# Reading a nanobody's interface with a copper chaperone

The starting design is a 125-residue nanobody that sits against a surface formed mostly by β-strands on its target, a copper chaperone from Bacteroidota.

Target sequence: MKSILILAALFATATATQAQIKNAETATVKVNGNCGMCETTIEKAGSKAKISKTDWNSETGMAVITFDAKKTSLDEVLKRIALSGYDNVNYTAPTAVYDKLHGCCKYDRVKSETAKPVDAPL

Starting design: DVQLVESGGGLVQPGGSLRLSCAASGRTVSRYAMGWFRQAPGKEREFVVAIDADGYTQDAVSLEGRFTISRDNAKNTVYLQINSLRPEDTAVYYCASQNLPYLYNIYRPSSWDYWGQGTLVTVSS

Structure prediction before any mutation:
């Protein structure tokens, strides 16, 4: 058994899991979704290493979004989430993307006075 | 013109409860993020609790759930319920509002756009 291998493994795992967002700003916003499959897609769309992290709670419908305010904005994160099929406080998803969601993820689309359509997909 | 007016402060004993009020004018409390801060003597202003336009609430983790925000839309008023009062809760309590319907950087006083003048709560030692 080699003690150096244990140290190298700890170093590798630390660097893989400790991405840090600098100049962090945080918002808590509604993102429409129903289930745990929605959570995976929403969080993947809203997260970008060292730039943004999205933690969506399927029971409350609330996303906690942390982002580097020097590199991106809350608006840009919410656009990516909408492009993945999920209506939110600022943007509505393209209907073609929404229609392709898994059945449990087809949340009821509620009219929003403030949300606007995100750009159409290619 | 947005105005926030706090009331309900006073002298209370440890273990007691108190409800503070924040009457708003020039802004509908159900359309914007509303919150409470406090400032103890010699300390910086610190976040207590907030409510968004949809009624979602978030409190400061360090306050152990003793502080609850609510609102009465008919009276355009926000409340702070303080339970199990402790001497360290002695502070000036401020009502605040953001120009957003959702919660944004709520721990930072600089992210809050309107402030009341505060109401003093004194918990006897």
């Amino acid at each position: 058994m080699k003690s150096i291998l244990i140290l190298a493994a700890l170093f590798a795992t630390a660097t893989a899991t400790q991405a840090q967002i600098k100049n962090a700003e945080t918002a808590t916003v509604k993102v429409n979704g129903n289930c745990g499959m929605c959570e995976t897609t929403i969080e993947k769309a809203g997260s970008k290493a060292k730039i943004s992290k999205t933690d969506w709670n399927s029971e409350t419908g609330m996303a906690v979004i942390t982002f580097d305010a020097k590199k991106t904005s809350l608006d840009e994160v919410l656009k990516r989430i909408a492009l993945s099929g999920y209506d939110n406080v600022n943007y509505t998803a393209p209907t073609a993307v929404y229609d392709k969601l898994h059945g449990c993820c087809k949340y009821d689309r509620v009219k929003s006075e403030t949300a606007k359509p995100v750009d159409a997909p290619l | 013109d947005v105005q926030l007016v706090e009331s309900g402060g006073g002298l209370v004993q440890p273990g007691g409860s108190l409800r503070l009020s924040c009457a708003a004018s020039g802004r509908t409390v159900s359309r914007y993020a509303m919150g409470w801060f406090r400032q103890a003597p010699g300390k910086e202003r610190e976040f207590v609790v907030a409510i968004d336009a949809d009624g979602y609430t978030q409190d400061a983790v360090s306050l152990e759930g003793r502080f609850t925000i609510s609102r009465d839309n008919a009276k355009n008023t926000v409340y702070l319920q303080i339970n199990s009062l402790r001497p360290e809760d002695t502070a000036v309590y401020y009502c605040a509002s953001q120009n957003l319907p959702y919660l944004y950087n709520i721990y930072r006083p600089s992210s809050w756009d309107y402030w009341g003048q505060g109401t003093l709560v004194t918990v006897s030692s």

Residues are numbered sequentially along each chain, not by an antibody scheme. Every structure here, and every effect on binding, is a computed prediction rather than a measurement.

The binder's CDR3 loop runs alongside a target strand, with L103 and N105 making backbone-to-backbone hydrogen bonds to target T28 and T26, respectively. The side chains of binder N105 and R108 bond to the target backbone at T26 and A24. Binder Y102 rests on target A27, V29, L74 and V89, while binder Y104 lies against target E25, A27 and F67. From CDR2, Y56 covers target T28 and M62.

## 1. Positions 54 and 107

Would D to E at position 54, with Y to D at position 107, hurt the binder's grip? No, it is predicted to improve it, and this variant becomes the running best.

Binder D54, in CDR2, only grazes target K30, and the longer E54 makes no lasting contact in this variant. Position 107, in CDR3, has no steady partner on the target before or after. The contacts do not explain the gain, and neither change can take the credit alone.

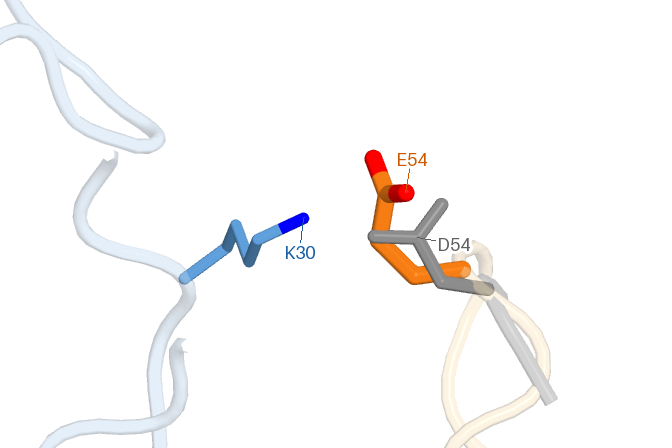
D to E at position 54 near target K30, with the old side chain gray, the new one orange and the target's residue blue. In every panel, a dashed line is a polar contact in that particular model; the text goes by what most predictions agree on, which may be fewer bonds.

## 2. Positions 103 and 105

What is the verdict on L to I at position 103 with N to K at position 105? Strongly detrimental in the prediction, so neither change is kept.

Both original residues pair with the target strand, and the variant cannot be placed on the target with confidence. Isoleucine branches close to the backbone, while lysine replaces a compact amide with a long, charged chain. Either might disturb the pairing.

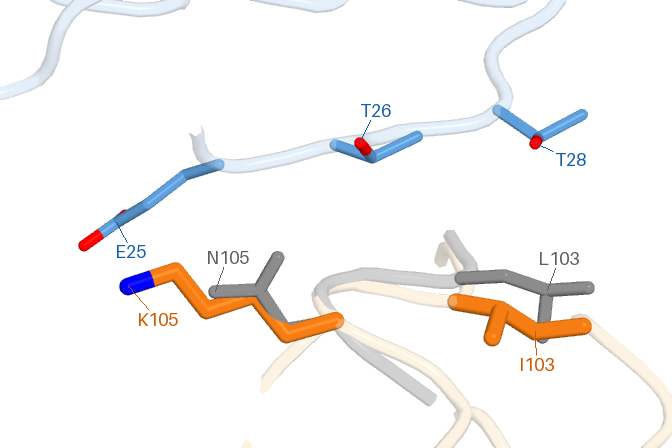
L to I at position 103 and N to K at position 105, laid onto the earlier pose beside target E25, T26 and T28.

## 3. Position 102

Should Y to F at position 102 go into an affinity-maturation round? It is optional, since predicted binding seems unaffected. The running best keeps its tyrosine.

Phenylalanine touches the same target residues: A27, V29, L74 and V89. All are nonpolar, which suggests that the ring does the work here and the hydroxyl adds little.

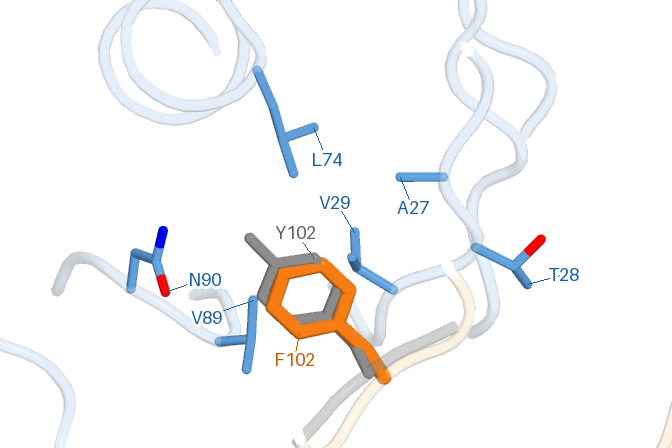
Y to F at position 102, with target A27, V29, L74 and V89.

## 4. Position 105

Could N to L at position 105 give the binder a tighter hold? No, the modelled hold is far looser, and N105 stays.

The asparagine leans on target E25 and bonds to the backbone of target T26 through both its main chain and its side chain. With leucine, no reliable pose emerges. Leucine is similar in size but its side chain cannot hydrogen-bond, so it probably leaves a polar backbone group on the target unpartnered.

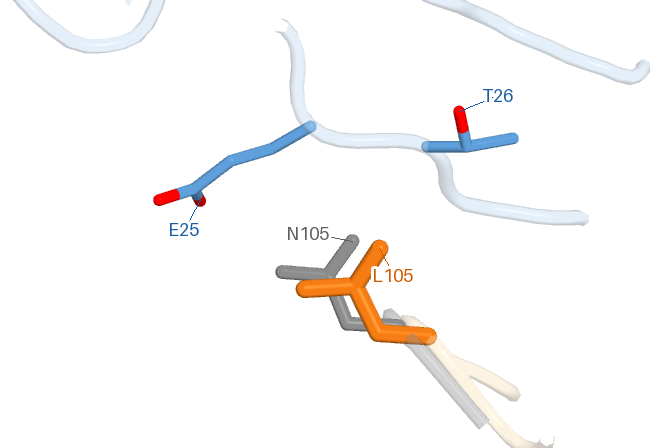
N to L at position 105, with target E25 and T26.

## 5. Positions 58 and 104

Up, down or flat: where does binding go after Q to I at position 58 and Y to I at position 104? Down, by prediction, and the running best stands.

In CDR2, I58 settles against target T28, which the glutamine only brushed. However, I104 keeps just target A27, giving up the tyrosine's hydrogen bond to E25 and its packing against E25 and F67. Binder Y102 also loses touch with target A27. The losses in CDR3 plausibly outweigh the added contact, although the changes are not tested apart.

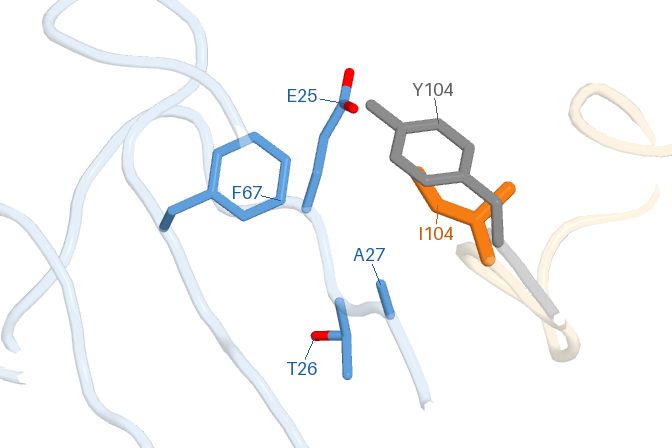
Y to I at position 104, with target E25, A27 and F67.

## 6. Positions 56 and 103

Would Y to R at position 56, with L to M at position 103, hurt the grip? Yes, it is expected to weaken binding greatly, and both changes are dropped.

Binder Y56 had covered target T28 and M62, and binder L103 had paired with T28, but the variant has no dependable placement. Methionine can offer the same backbone bond, so suspicion leans toward exchanging a flat ring for a flexible, charged arginine. This pair cannot prove that.

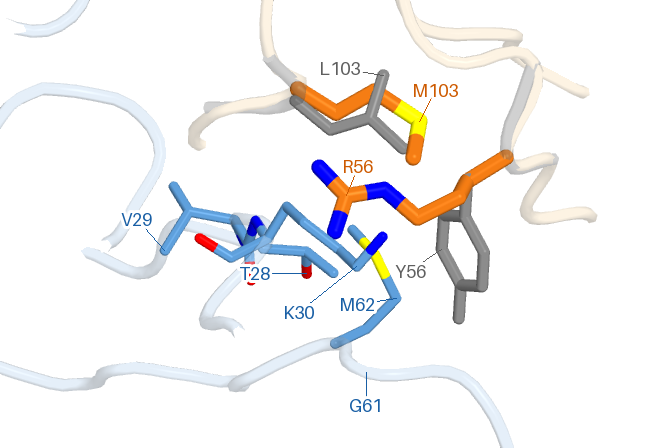
Y to R at position 56 and L to M at position 103, laid onto the earlier pose near target T28 and M62.

## 7. Positions 102 and 108

And the verdict on Y to D at position 102 with R to T at position 108? The computed effect is severely detrimental, so the running best is unchanged.

No convincing complex is found. Aspartate would put a charge on the nonpolar patch around target V29, L74 and V89, and threonine is probably too short to replace arginine's bond to target A24. Both may contribute.

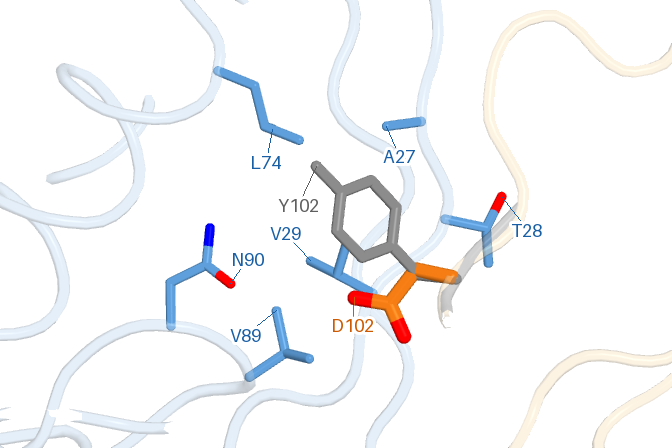
Y to D at position 102, laid onto the earlier pose among target A27, V29, L74 and V89.

## 8. Positions 56 and 104

Should Y to R at both position 56 and position 104 go forward? No, the pair is predicted to undermine binding badly.

The changes remove the rings lying on target T28 and M62 and on target E25, A27 and F67, and the pose becomes uncertain. One might expect binder R104 to form a salt bridge with E25, but any such attraction apparently cannot make up for losing both tyrosines.

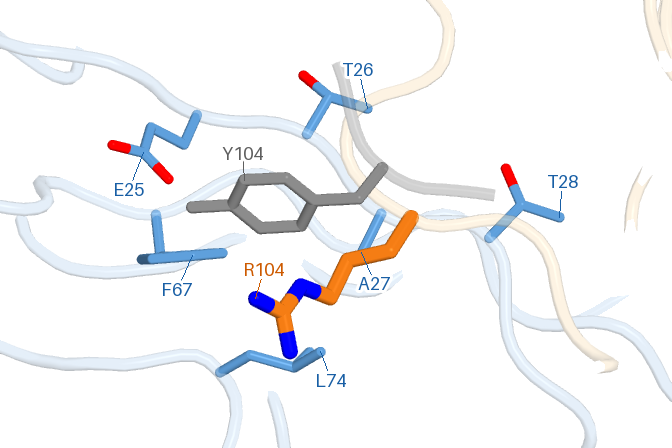
Y to R at position 104, with target E25, A27, F67 and L74.

## 9. Position 56

Could Y to D at position 56 tighten the hold? No, the predicted hold is much looser, and the tyrosine remains.

This change alone is enough to leave the binder without a trustworthy pose. Target M62 and the methyl group of target T28 offer a surface suited to a broad ring. A short, charged aspartate likely covers little of it and is costly to remove from water.

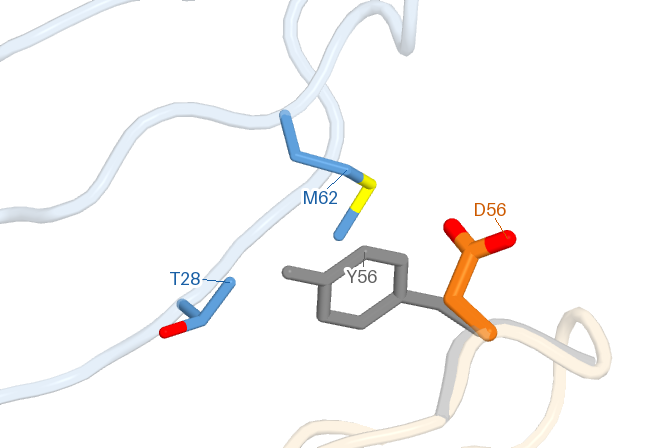
Y to D at position 56, laid onto the earlier pose beside target T28 and M62.

## 10. Positions 102 and 104

Does binding rise, fall or stay flat after Y to L at position 102 and Y to K at position 104? Computed binding falls steeply, and the variant is set aside.

Its placement is too uncertain to show new contacts. Leucine is nonpolar but may not span target V29, L74 and V89 as a ring does. Lysine complements the charge of target E25 but offers no flat face to F67. How the loss divides between them is unknown.

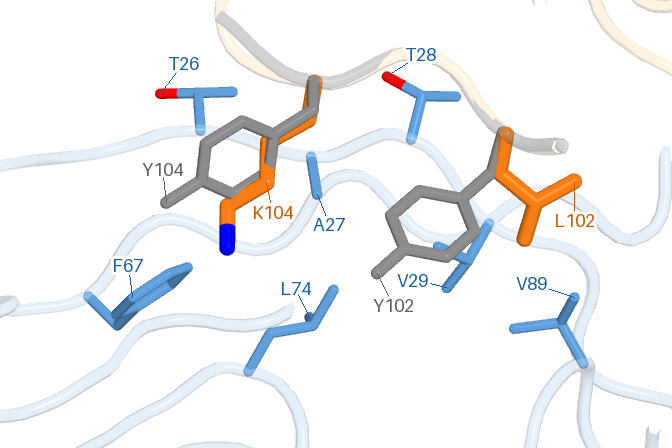
Y to L at position 102 and Y to K at position 104, laid onto the earlier pose near target A27, V29, F67, L74 and V89.

## 11. Position 108

Would R to V at position 108 hurt the binder's grip? Yes, it weakens predicted binding, so R108 is retained.

Arginine reaches out to hydrogen-bond with the backbone of target A24, whereas valine makes no stable contact. Valine is short and has no side-chain donor, so the missing bond is the likely cause.

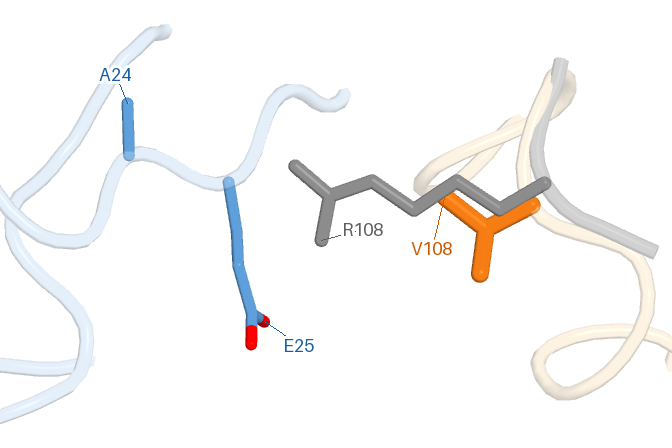
R to V at position 108, with target A24 and E25.

## 12. Positions 105 and 108

How should we judge N to S at position 105 with R to L at position 108? As highly detrimental to modelled binding, and neither is carried forward.

Serine preserves the hydrogen bonds to target T26 but no longer rests against E25, and leucine loses the link to target A24. The drop exceeds that with valine at 108, hinting that asparagine's packing matters too, though leucine may carry its own cost.

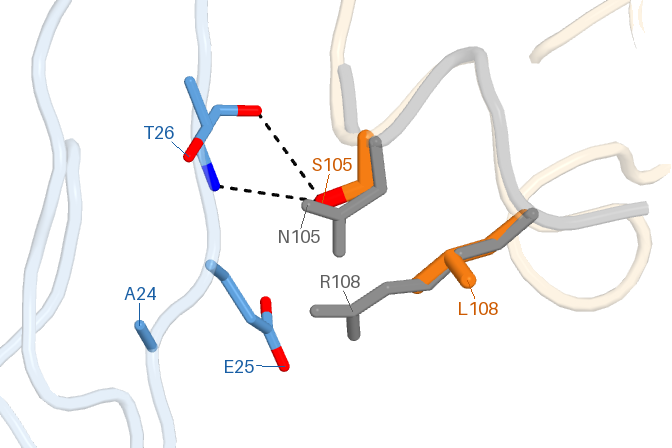
N to S at position 105 and R to L at position 108, with target A24, E25 and T26.

## 13. Position 52

Does D to N at position 52 belong in a maturation round? Yes, it seems to boost predicted binding, and it joins E54 and D107 in the running best.

This CDR2 residue only skims target M62 in either form, so the contacts leave the gain unexplained. One possibility is that a neutral amide is easier to accommodate beside a methionine than a negative charge is.

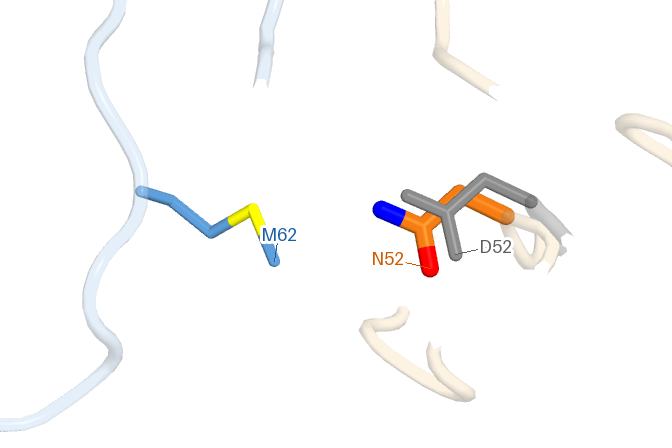
D to N at position 52, with target M62.

## 14. Position 100

Could L to R at position 100 give a tighter hold? No, the expected hold stays similar, and the running best keeps L100.

Although it lies in CDR3, this position makes no persistent contact with the target as leucine or as arginine. That probably explains why so large a shift in chemistry is tolerated.

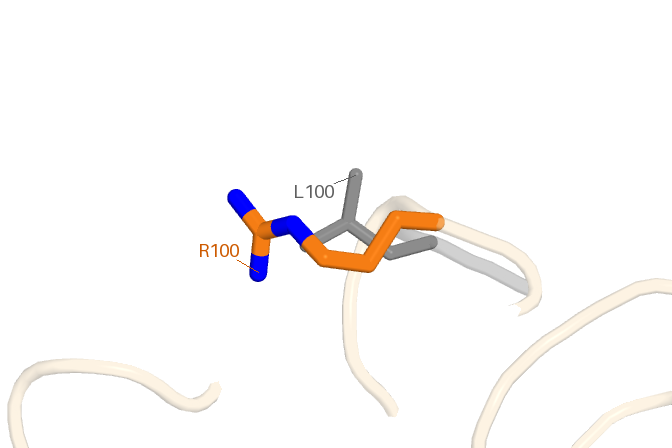
L to R at position 100, with no target residue close enough to be drawn.

## 15. Position 103

Is binding up, down or flat after L to H at position 103? It is predicted to go down, so histidine is not adopted.

The backbone bond to target T28 survives, and binder Q58 even gains contact with T28, so the contacts do not account for the loss. Perhaps the polar imidazole suits this spot less well than a nonpolar side chain.

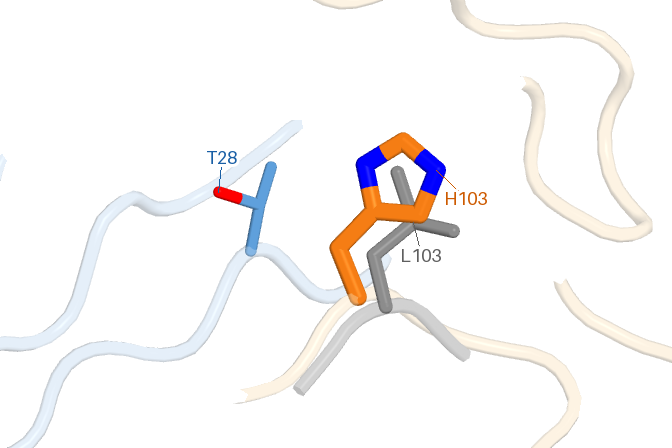
L to H at position 103, with target T28.

## 16. Position 103

Would L to F at position 103 hurt the grip? No, the modelled grip improves, and this variant becomes the running best.

Phenylalanine keeps the backbone bond to target T28 and now also packs against that residue, although binder Y104 loses contact with target A27. Set beside histidine, this suggests that a ring alone is not enough, and that a larger, nonpolar one fits better.

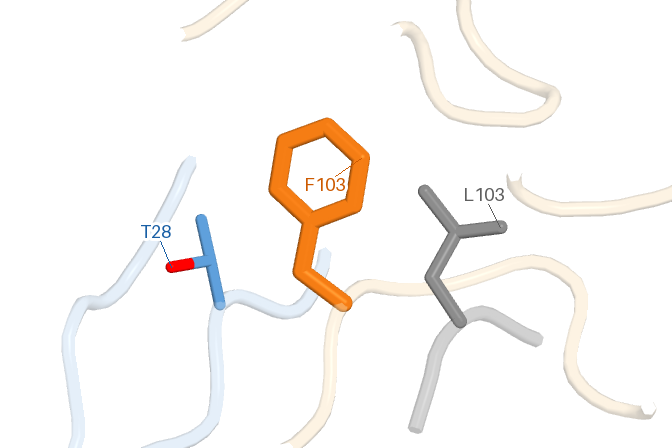
L to F at position 103, with target T28.

## 17. Positions 56 and 103

What verdict goes to Y to R at position 56 with F to N at position 103? Very detrimental, as computed, and the running best holds.

Binder Y56 by now lies across target T28, T60 and M62, and binder F103 also presses on T28. With polar residues replacing both rings, no credible pose is found. Uncovering T28 from both positions is a plausible reason, but their separate effects are unresolved.

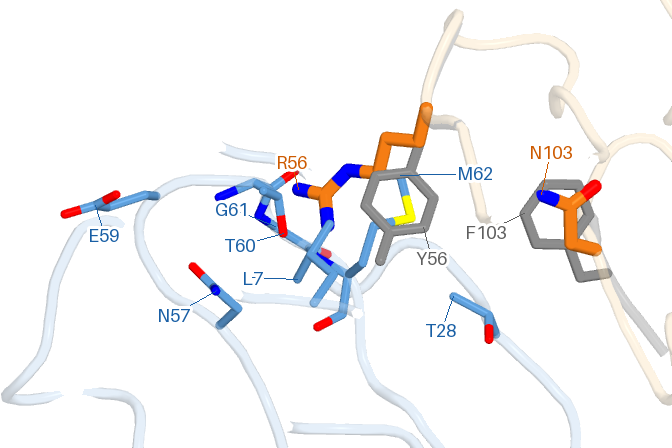
Y to R at position 56 and F to N at position 103, laid onto the earlier pose near target T28, T60 and M62.

## 18. Positions 56 and 106

Should Y to V at position 56 and I to F at position 106 be taken into affinity maturation? No, together they sharply reduce predicted binding.

Valine still reaches target M62 but loses T28 and T60. Position 106, in CDR3, has no steady target contact either way. The lost coverage suggests that position 56 needs breadth as well as nonpolar character, though F106 could also be altering the loop.

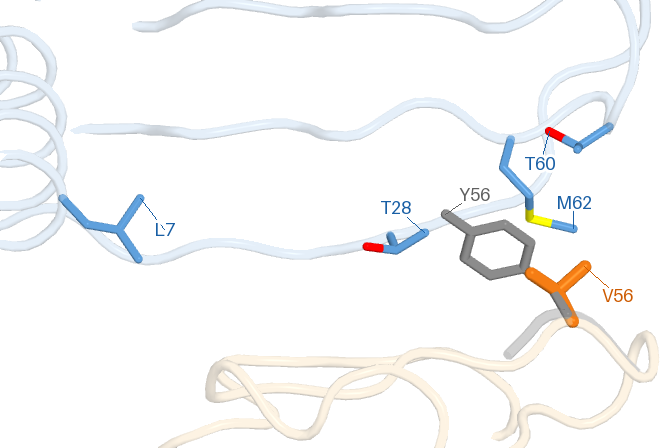
Y to V at position 56, with target T28, T60 and M62.

## What this target wants

The best design overall is variant 16, whose predicted binding is far better than the starting design's. It carries D to N at position 52, D to E at position 54, L to F at position 103 and Y to D at position 107.

Final design: DVQLVESGGGLVQPGGSLRLSCAASGRTVSRYAMGWFRQAPGKEREFVVAINAEGYTQDAVSLEGRFTISRDNAKNTVYLQINSLRPEDTAVYYCASQNLPYFYNIDRPSSWDYWGQGTLVTVSS

Its interface is modelled with confidence. Binder E54 now rests against target K30 and M62, contacts it lacked when introduced, and binder Y104 reaches target L74.

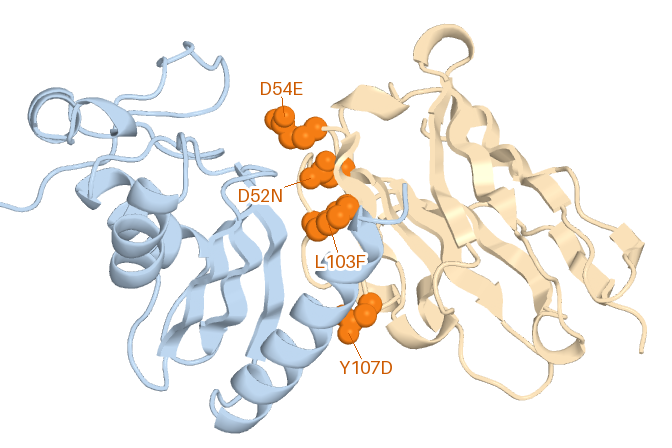
The whole final complex, with the target pale blue, the binder pale orange and the side chains that differ from the start as orange spheres.

The predictions favor a CDR3 that pairs its backbone with target T26 and T28, secured by side chains that also bond to the target backbone: asparagine at 105 for T26 and arginine at 108 for A24. Around this pairing they favor aromatic rings. Binder position 102 takes tyrosine or phenylalanine against target V29, L74 and V89, and position 103 does best with phenylalanine on target T28. Tyrosine at 104 serves both polar E25 and nonpolar F67 on the target, and tyrosine at 56 spans target T28, T60 and M62. At the margins, the binder gains from N52 and from E54 and D107 as a pair, for less certain reasons.

The predictions disfavor aspartate at 56, histidine at 103, and aliphatic replacements for the hydrogen-bonding side chains at 105 and 108. Every variant that gives up a ring at 56, 102 or 104 also fares worse, although most of that evidence comes from paired changes.